# Swapping side chains on a minibinder for a bacterial acetyltransferase

The target was an acetyltransferase from Pseudomonadaceae, possibly a single domain of a larger protein.

Target sequence: MSMNDATVRHDENAHRYVLNVNGQDLGFAEYREEGPRQVFTHTEVDPSLAGQGMGSRLIHESLDDARRRGKRVVPVCGFVADYVSKHPDWNDIIDTPSP

The starting minibinder, 94 residues long: MKVKEVKLRVGNLTYILRRDEENDSFYFMIYNEETDEFDGLATRIKLKEFERFYEKYKELNIKEFFKEFLKLQMKKYKSKRYREGFRELLERID

Folding the sequences together gives this model.
């Protein structure tokens, strides 16, 4: 019935938000810490999840956690940058990457 | 290279190769037209690798161009699950 058992956990030691689907870790959003900023550098989602919206789910949960923790987000990763451009409600916590 | 993006609509999905300005690369992702959300397949190609690929296949129609791209991904990854995922995307084009 509910086969979409997806969760996102924050693995602080690995500097990753990890997407788990049906008990399997099938994606992550990786960042580096720069004081009050989480700089998102790489996002991966297993291609078996194509068409299921899991990438957006992963980023939404990641940004929600960053906001709750009072962090700023720097979208260096192109996927995260694309996500936030489509969802401007996140602009209050977004810093632009330096040139 | 002047190309910033290449797209192919496949049913309810749009396959996208888009330039990642910050990382000197292209990334591949899928946009779901029915749900209006990105899917986030973050396979990457270094800019120079994509340039060679693009120059080799740019004269193909867009469907054949994306088929060659997906075949390249299938050769690139050792994981059976990744290869099967890319194969499914390839098969949807026809």
């Amino acid at each position: 019935m509910s086969m979409n058992d997806a969760t996102v956990r924050h693995d602080e030691n690995a500097h990753r938000y990890v997407l788990n689907v049906n008990g399997q870790d099938l994606g992550f959003a990786e960042y580096r810490e720069e004081g009050p900023r989480q700089v998102f550098t790489h996002t991966e989602v297993d291609p078996s999840l194509a068409g299921q919206g899991m990438g957006s789910r992963l980023i939404h949960e990641s940004l929600d956690d960053a906001r709750r923790r009072g962090k700023r987000v720097v979208p260096v990763c192109g996927f995260v940058a694309d996500y936030v451009s489509k969802h401007p409600d996140w602009n209050d916590i977004i810093d632009t990457p330096s040139p | 290279m002047k190309v910033k993006e290449v797209k192919l609509r496949v049913g309810n999905l749009t396959y996208i190769l888009r330039r990642d300005e910050e990382n000197d690369s292209f990334y591949f992702m899928i946009y779901n037209e029915e749900t209006d959300e990105f899917d986030g397949l973050a396979t990457r190609i270094k800019l120079k690798e994509f340039e060679r690929f693009y120059e080799k296949y740019k004269e193909l129609n867009i469907k054949e161009f994306f088929k060659e791209f997906l075949k390249l991904q299938m050769k690139k990854y050792k994981s059976k699950r990744y290869r099967e995922g890319f194969r499914e995307l390839l098969e949807r084009i026809d």

The target's site included a strand from Thr41 to Val45, a short helix beginning at Pro47, and a glycine-rich loop leading to Ser56. Nearby lay the loop residues Val76 and Pro97 and a helix bearing Gly78, Phe79, Asp82 and Lys86.

Each round applied swaps to the best design so far, called the parent. All structures and outcomes here were computed predictions, not laboratory measurements.

## Round 1: F38Y

F38Y left predicted affinity about the same, so the parent stayed. Phe38, on the binder's fourth strand, rested against the target's Phe79, Asp82 and Lys86. Tyrosine did likewise, although a backbone hydrogen bond to target Ser56 disappeared. Its extra hydroxyl found no partner.

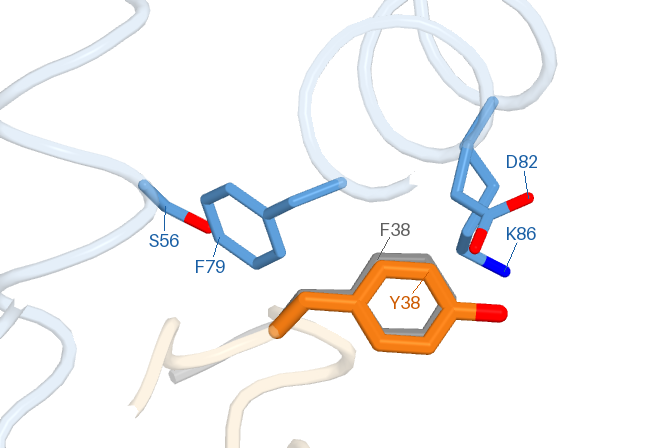
F38Y, with the old side chain in gray, the new one in orange, and target Ser56, Phe79, Asp82 and Lys86 in blue. The close-ups each come from a single predicted structure, whose polar contacts are dashed; the discussion ignores those that don't recur across predictions.

## Round 2: Y27W

Y27W ranked worse and was dropped. On the binder's third strand, Tyr27 had lain against target Gly78 and Asp82, hydrogen bonding to the Gly78 backbone and to Asp82. Tryptophan is bulkier and lacks the hydroxyl, which may explain the loss, but the variant could not be placed reliably.

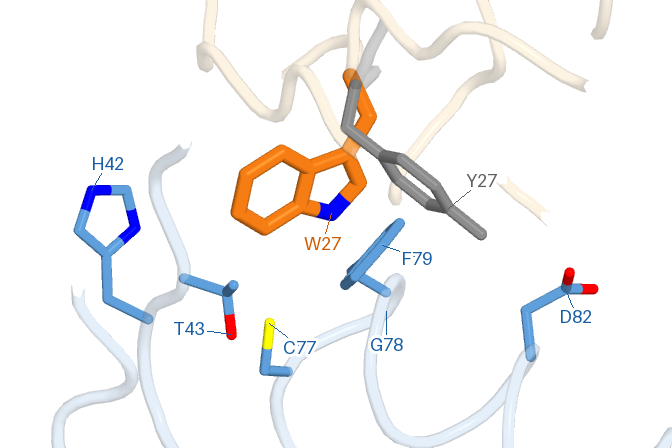
Y27W near target Cys77, Gly78, Phe79 and Asp82.

## Round 3: Y27M+N32L

The modelled interaction got weaker with Y27M+N32L, and neither swap was kept. Methionine only grazed target Gly78 and made none of tyrosine's hydrogen bonds. Farther along the same binder strand, Leu32 met target Gly51 more fully than asparagine had. The missing bonds were a plausible cause, though the pairing left each swap's share unclear.

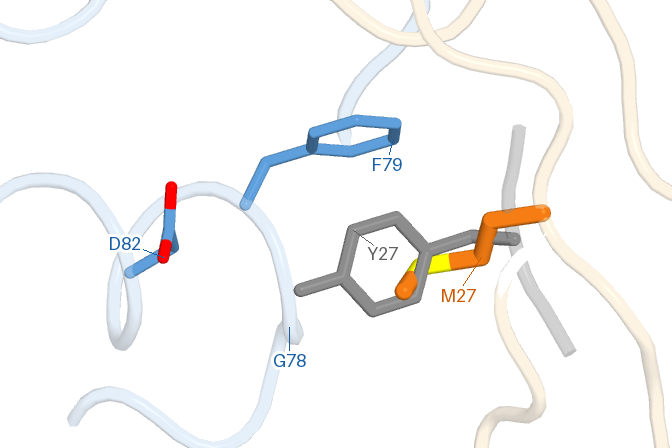
Y27M beside target Gly78, Phe79 and Asp82.

## Round 4: G40V

G40V made no appreciable difference to the ranking and was set aside. Gly40, on the binder's fourth strand, had only skimmed the target. Valine reached target Phe79 and formed a backbone hydrogen bond with Val45. Losses elsewhere, including the bond from binder Glu37 to target His87, may have offset this.

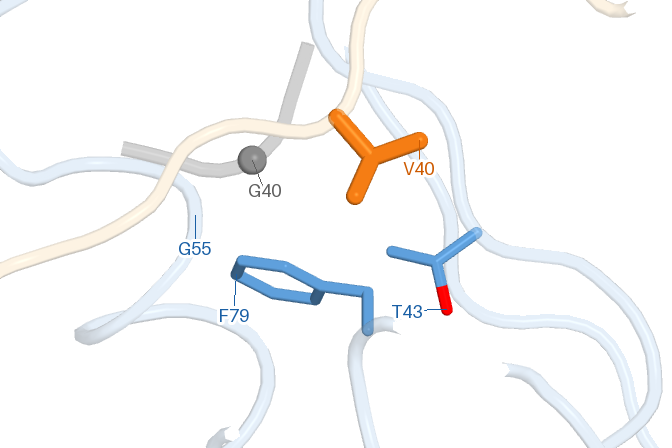
G40V with target Thr43, Gly55 and Phe79.

## Round 5: E22Y

Predicted affinity increased with E22Y, which became part of the parent. In a binder loop, Glu22 had touched target Pro97, whereas tyrosine covered both Pro97 and Val76. An aromatic ring probably suited these nonpolar residues better than a carboxylate did. Binder Arg44 also gained contact with target His42.

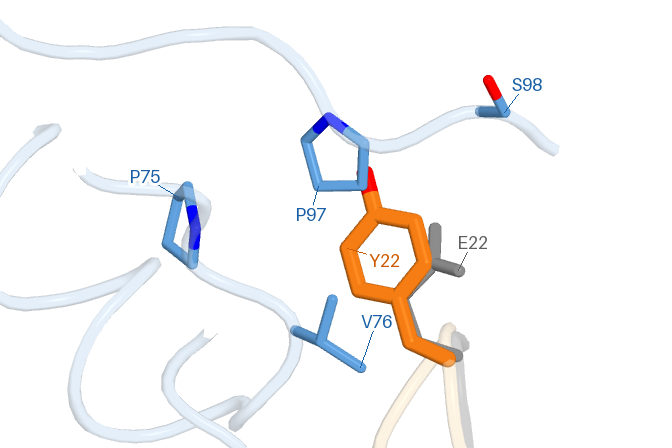
E22Y among target Pro75, Val76, Pro97 and Ser98.

## Round 6: F38Y

On the new parent, F38Y again ranked about level and was not retained. Tyrosine preserved the backbone bonds to target Ser56 and the packing against Phe79, Asp82 and Lys86. Either aromatic ring seemed to serve.

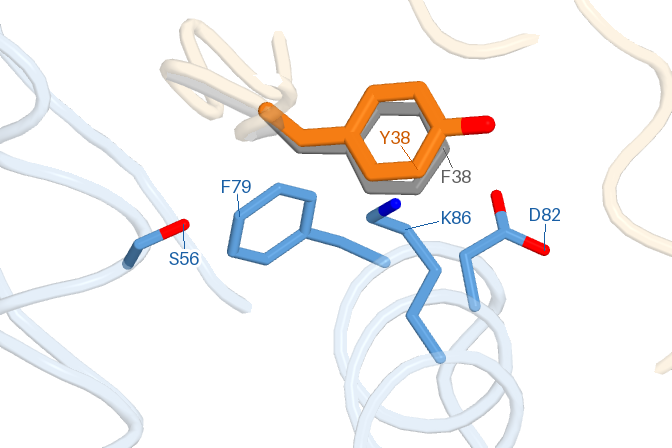
F38Y alongside target Ser56, Phe79, Asp82 and Lys86.

## Round 7: L89F

L89F brought a large predicted loss and was discarded. Leu89, on the binder's third helix, had just brushed target Ala50, while phenylalanine pressed against both Pro47 and Ala50. Elsewhere, however, binder Asp20 and Tyr27 lost their hydrogen bonds to the target's Gly78 backbone, as did binder Asn23 to target Val76. The larger ring may have shifted the binder, trading distant bonds for local packing.

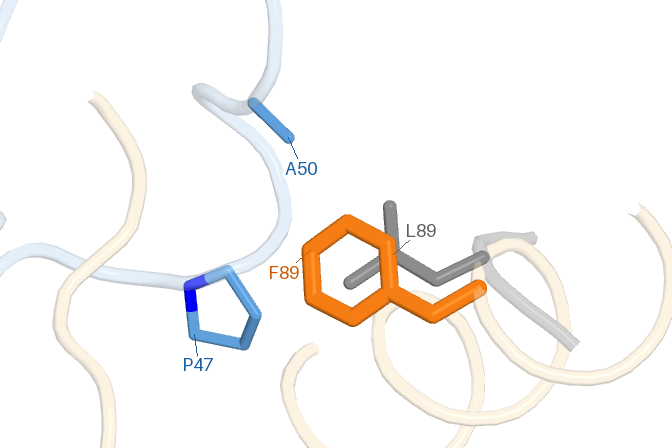
L89F next to target Pro47 and Ala50.

## Round 8: Y82L+G85L

Y82L+G85L ranked far worse, leaving the parent in place. On the binder's third helix, Tyr82 had hydrogen bonded to target Glu44 and leaned on Asp46 and Pro47, while Gly85 lay lightly against target Pro47 and Ser48. The variant had no dependable predicted arrangement. Removing the tyrosine, crowding the glycine's position, or both could have been responsible.

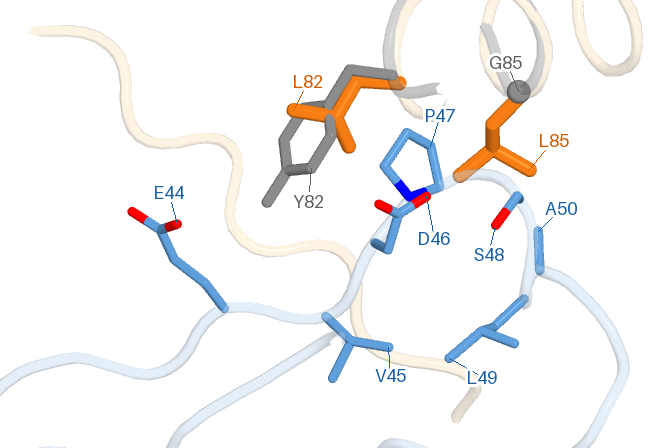
Y82L+G85L overlaid on the parent's pose, with target residues Glu44 through Ala50.

## Round 9: Y27N+G85Y

Predicted affinity decreased sharply with Y27N+G85Y, and the pair was rejected. Its position on the target was too uncertain to read contacts from. Asparagine may have been too short to replace binder Tyr27 against target Gly78 and Asp82, and tyrosine too large beside target Pro47 and Ser48. These effects could not be separated.

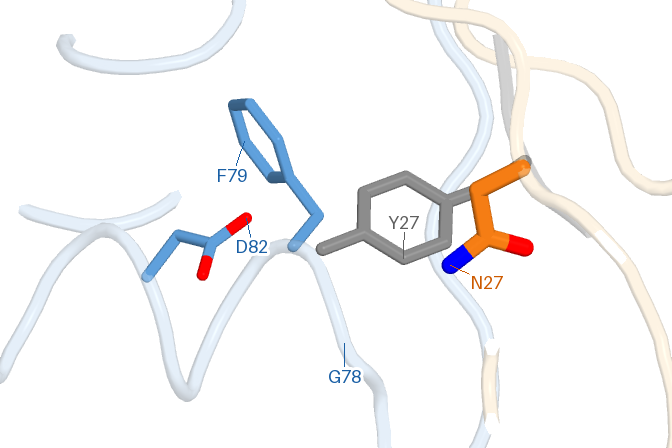
Y27N superimposed on the parent's pose near target Gly78, Phe79 and Asp82.

## Round 10: G85Q

G85Q alone made the modelled interaction much weaker and was not kept. Glutamine touched target Pro47 and Ser48 more extensively than glycine had. Yet binder Tyr22 left target Pro97 for Arg32 and Thr41, and binder Asn23 lost its bond to target Val76. Bulk at position 85 apparently displaced the binder, an inference that also fitted the leucine and tyrosine variants.

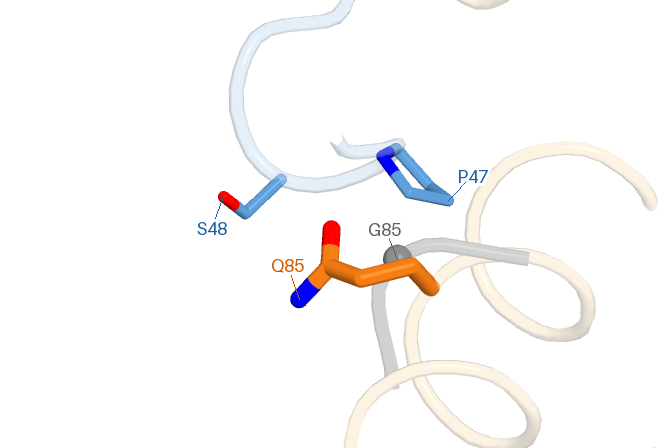
G85Q facing target Pro47 and Ser48.

## Round 11: D20N

D20N produced a predicted gain and joined E22Y in the parent. Asp20, on the binder's second strand, had hydrogen bonded to the target backbone at Gly78; asparagine bonded at Val76 instead. Unlike a carboxylate, its amide can donate a hydrogen bond, and removing negative charge near target Asp82 may also have helped. Binder Tyr22 and Asn23 gave up interactions with target Val76, so the contacts alone did not explain the gain.

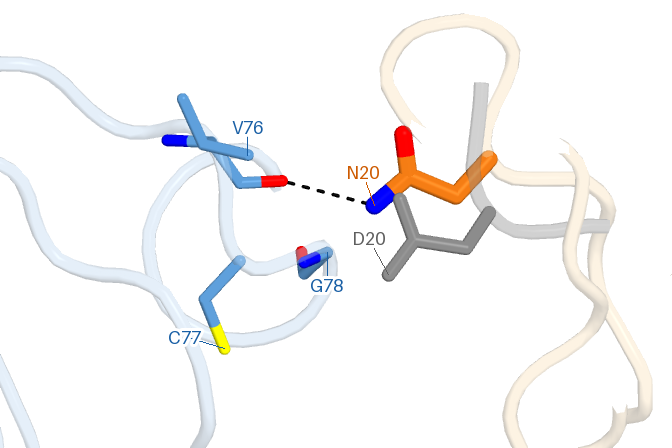
D20N beside target Val76, Cys77 and Gly78.

## Round 12: F86Y

With F86Y, predicted affinity held roughly steady, and the parent was unchanged. Both rings sat against target Pro47 from the binder's third helix, and the added hydroxyl made no hydrogen bond to the target.

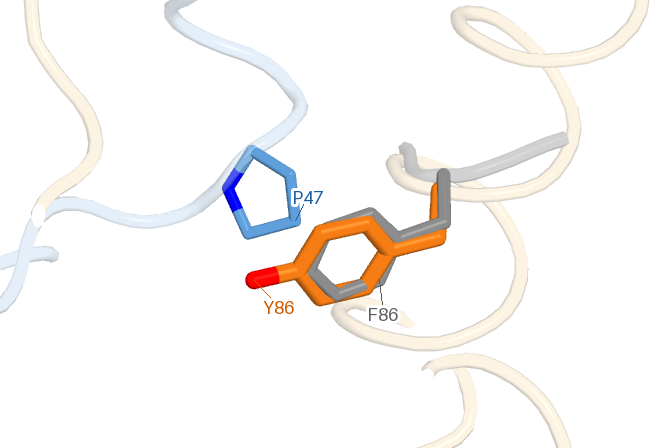
F86Y with target Pro47.

## Round 13: Y27M

Y27M, now on its own, caused a large predicted loss and was dropped. Binder Tyr27 had nestled against target Gly78 and Asp82 and hydrogen bonded to the latter, while methionine kept no consistent contact. Together with the tryptophan and asparagine variants, this suggested that the site favored tyrosine's particular combination of size, ring and hydroxyl.

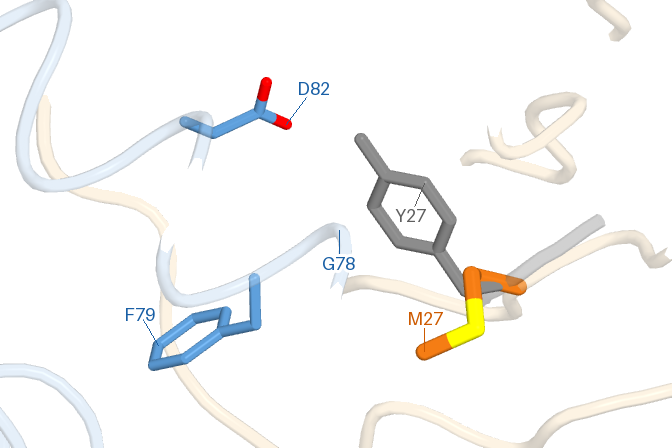
Y27M near target Gly78, Phe79 and Asp82.

## Round 14: N23Q+T43G

The modelled interaction got stronger with N23Q+T43G, and both loop swaps were carried forward. Binder Asn23 had scarcely reached target Val76. Glutamine, one carbon longer, settled against it and hydrogen bonded to the target's Thr41 backbone. Binder position 43 had no lasting target contact before or after, though glycine may have let its loop adjust. Binder Asp39 also gained bonds to the target backbone at Gln52 and Gly55. Neither swap could be credited alone.

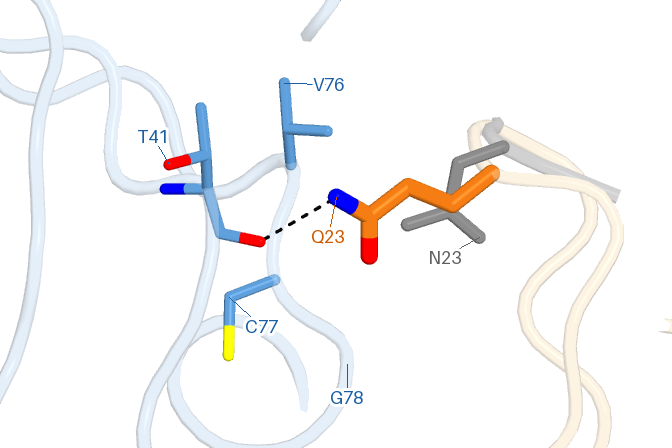
N23Q with target Thr41, Val76, Cys77 and Gly78.

## Round 15: D39L

D39L decreased predicted affinity steeply and was rejected. From the binder's fourth strand, Asp39 had hydrogen bonded along the target backbone from Gly51 through Gly55. Glycine-rich loops often cradle a negative group with their backbone NH groups. Leucine's side chain cannot accept such bonds and merely touched target Ala50, which probably accounted for the loss.

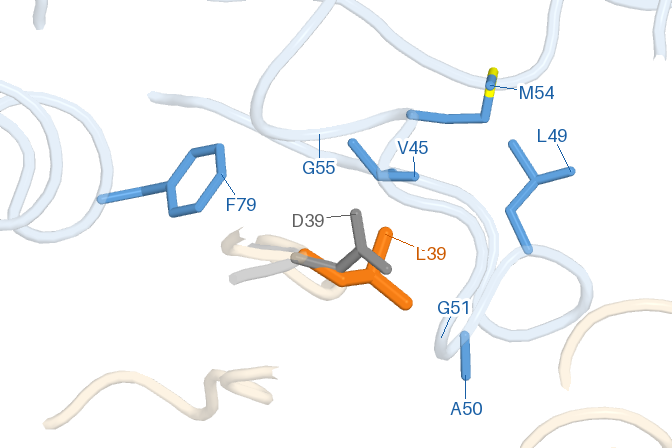
D39L near target Ala50, Gly51, Met54 and Gly55.

## Round 16: M29W+A42N

M29W+A42N ranked far worse, so the parent stood. On the binder's third strand, tryptophan covered target Phe79 and Asp82 as methionine had. In a binder loop, Asn42 added a hydrogen bond to target Glu44 but lost alanine's backbone pairing with target Val45. Binder Asp39 also lost its bond to target Gly55. Either larger side chain might have disturbed the fit.

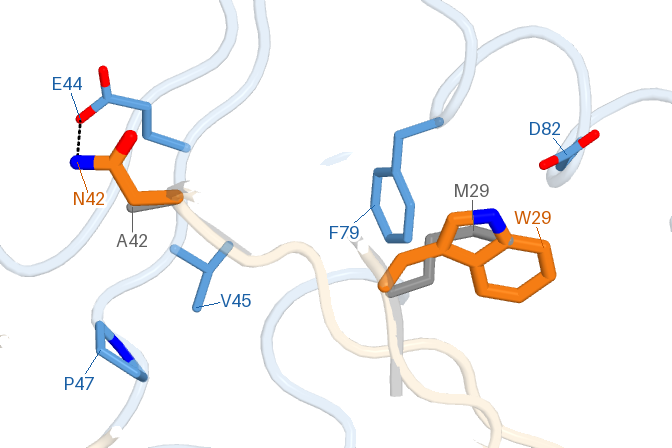
M29W+A42N with target Glu44, Val45, Pro47, Phe79 and Asp82.

## The final design: D20N+E22Y+N23Q+T43G

The best design emerged from round 14. It ranked far better than the start, and its interface was predicted with confidence.

Final sequence: MKVKEVKLRVGNLTYILRRNEYQDSFYFMIYNEETDEFDGLAGRIKLKEFERFYEKYKELNIKEFFKEFLKLQMKKYKSKRYREGFRELLERID

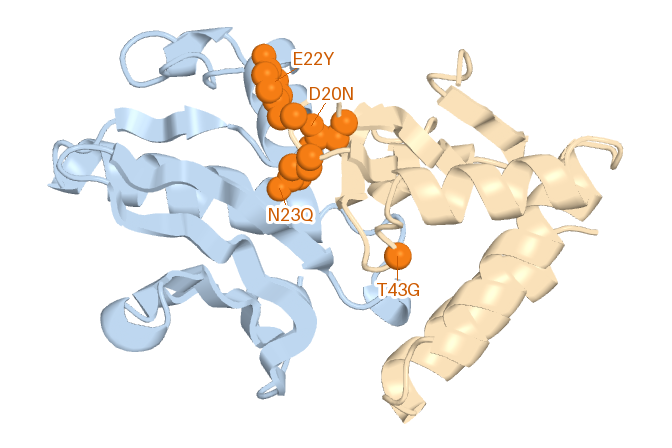
The whole final complex, with the target in pale blue, the binder in pale orange, and side chains that differ from the start as orange spheres.

## What this target wants from a binder

The predictions favored aspartate at binder position 39, bonding to the target's glycine-rich loop, and tyrosine at 27, against target Gly78, Phe79 and Asp82. Near target Val76 and Pro97, they favored a neutral amide at binder position 20, an aromatic ring at 22, and glutamine at 23 together with glycine at 43.

Phenylalanine and tyrosine served about equally at binder positions 38 and 86. The best model also paired the backbone of binder Gly40 and Ala42 with target Val45, bonded binder Tyr82 to target Glu44, and placed opposite charges against target Asp46, Asp82 and Lys86, although those salt bridges were never tested by a swap.

The predictions argued against replacing binder Tyr27 or Asp39, adding bulk at 85 or 89, or enlarging 29 and 42 together. Extra local packing tended to be a poor trade when it cost hydrogen bonds to the target's backbone elsewhere.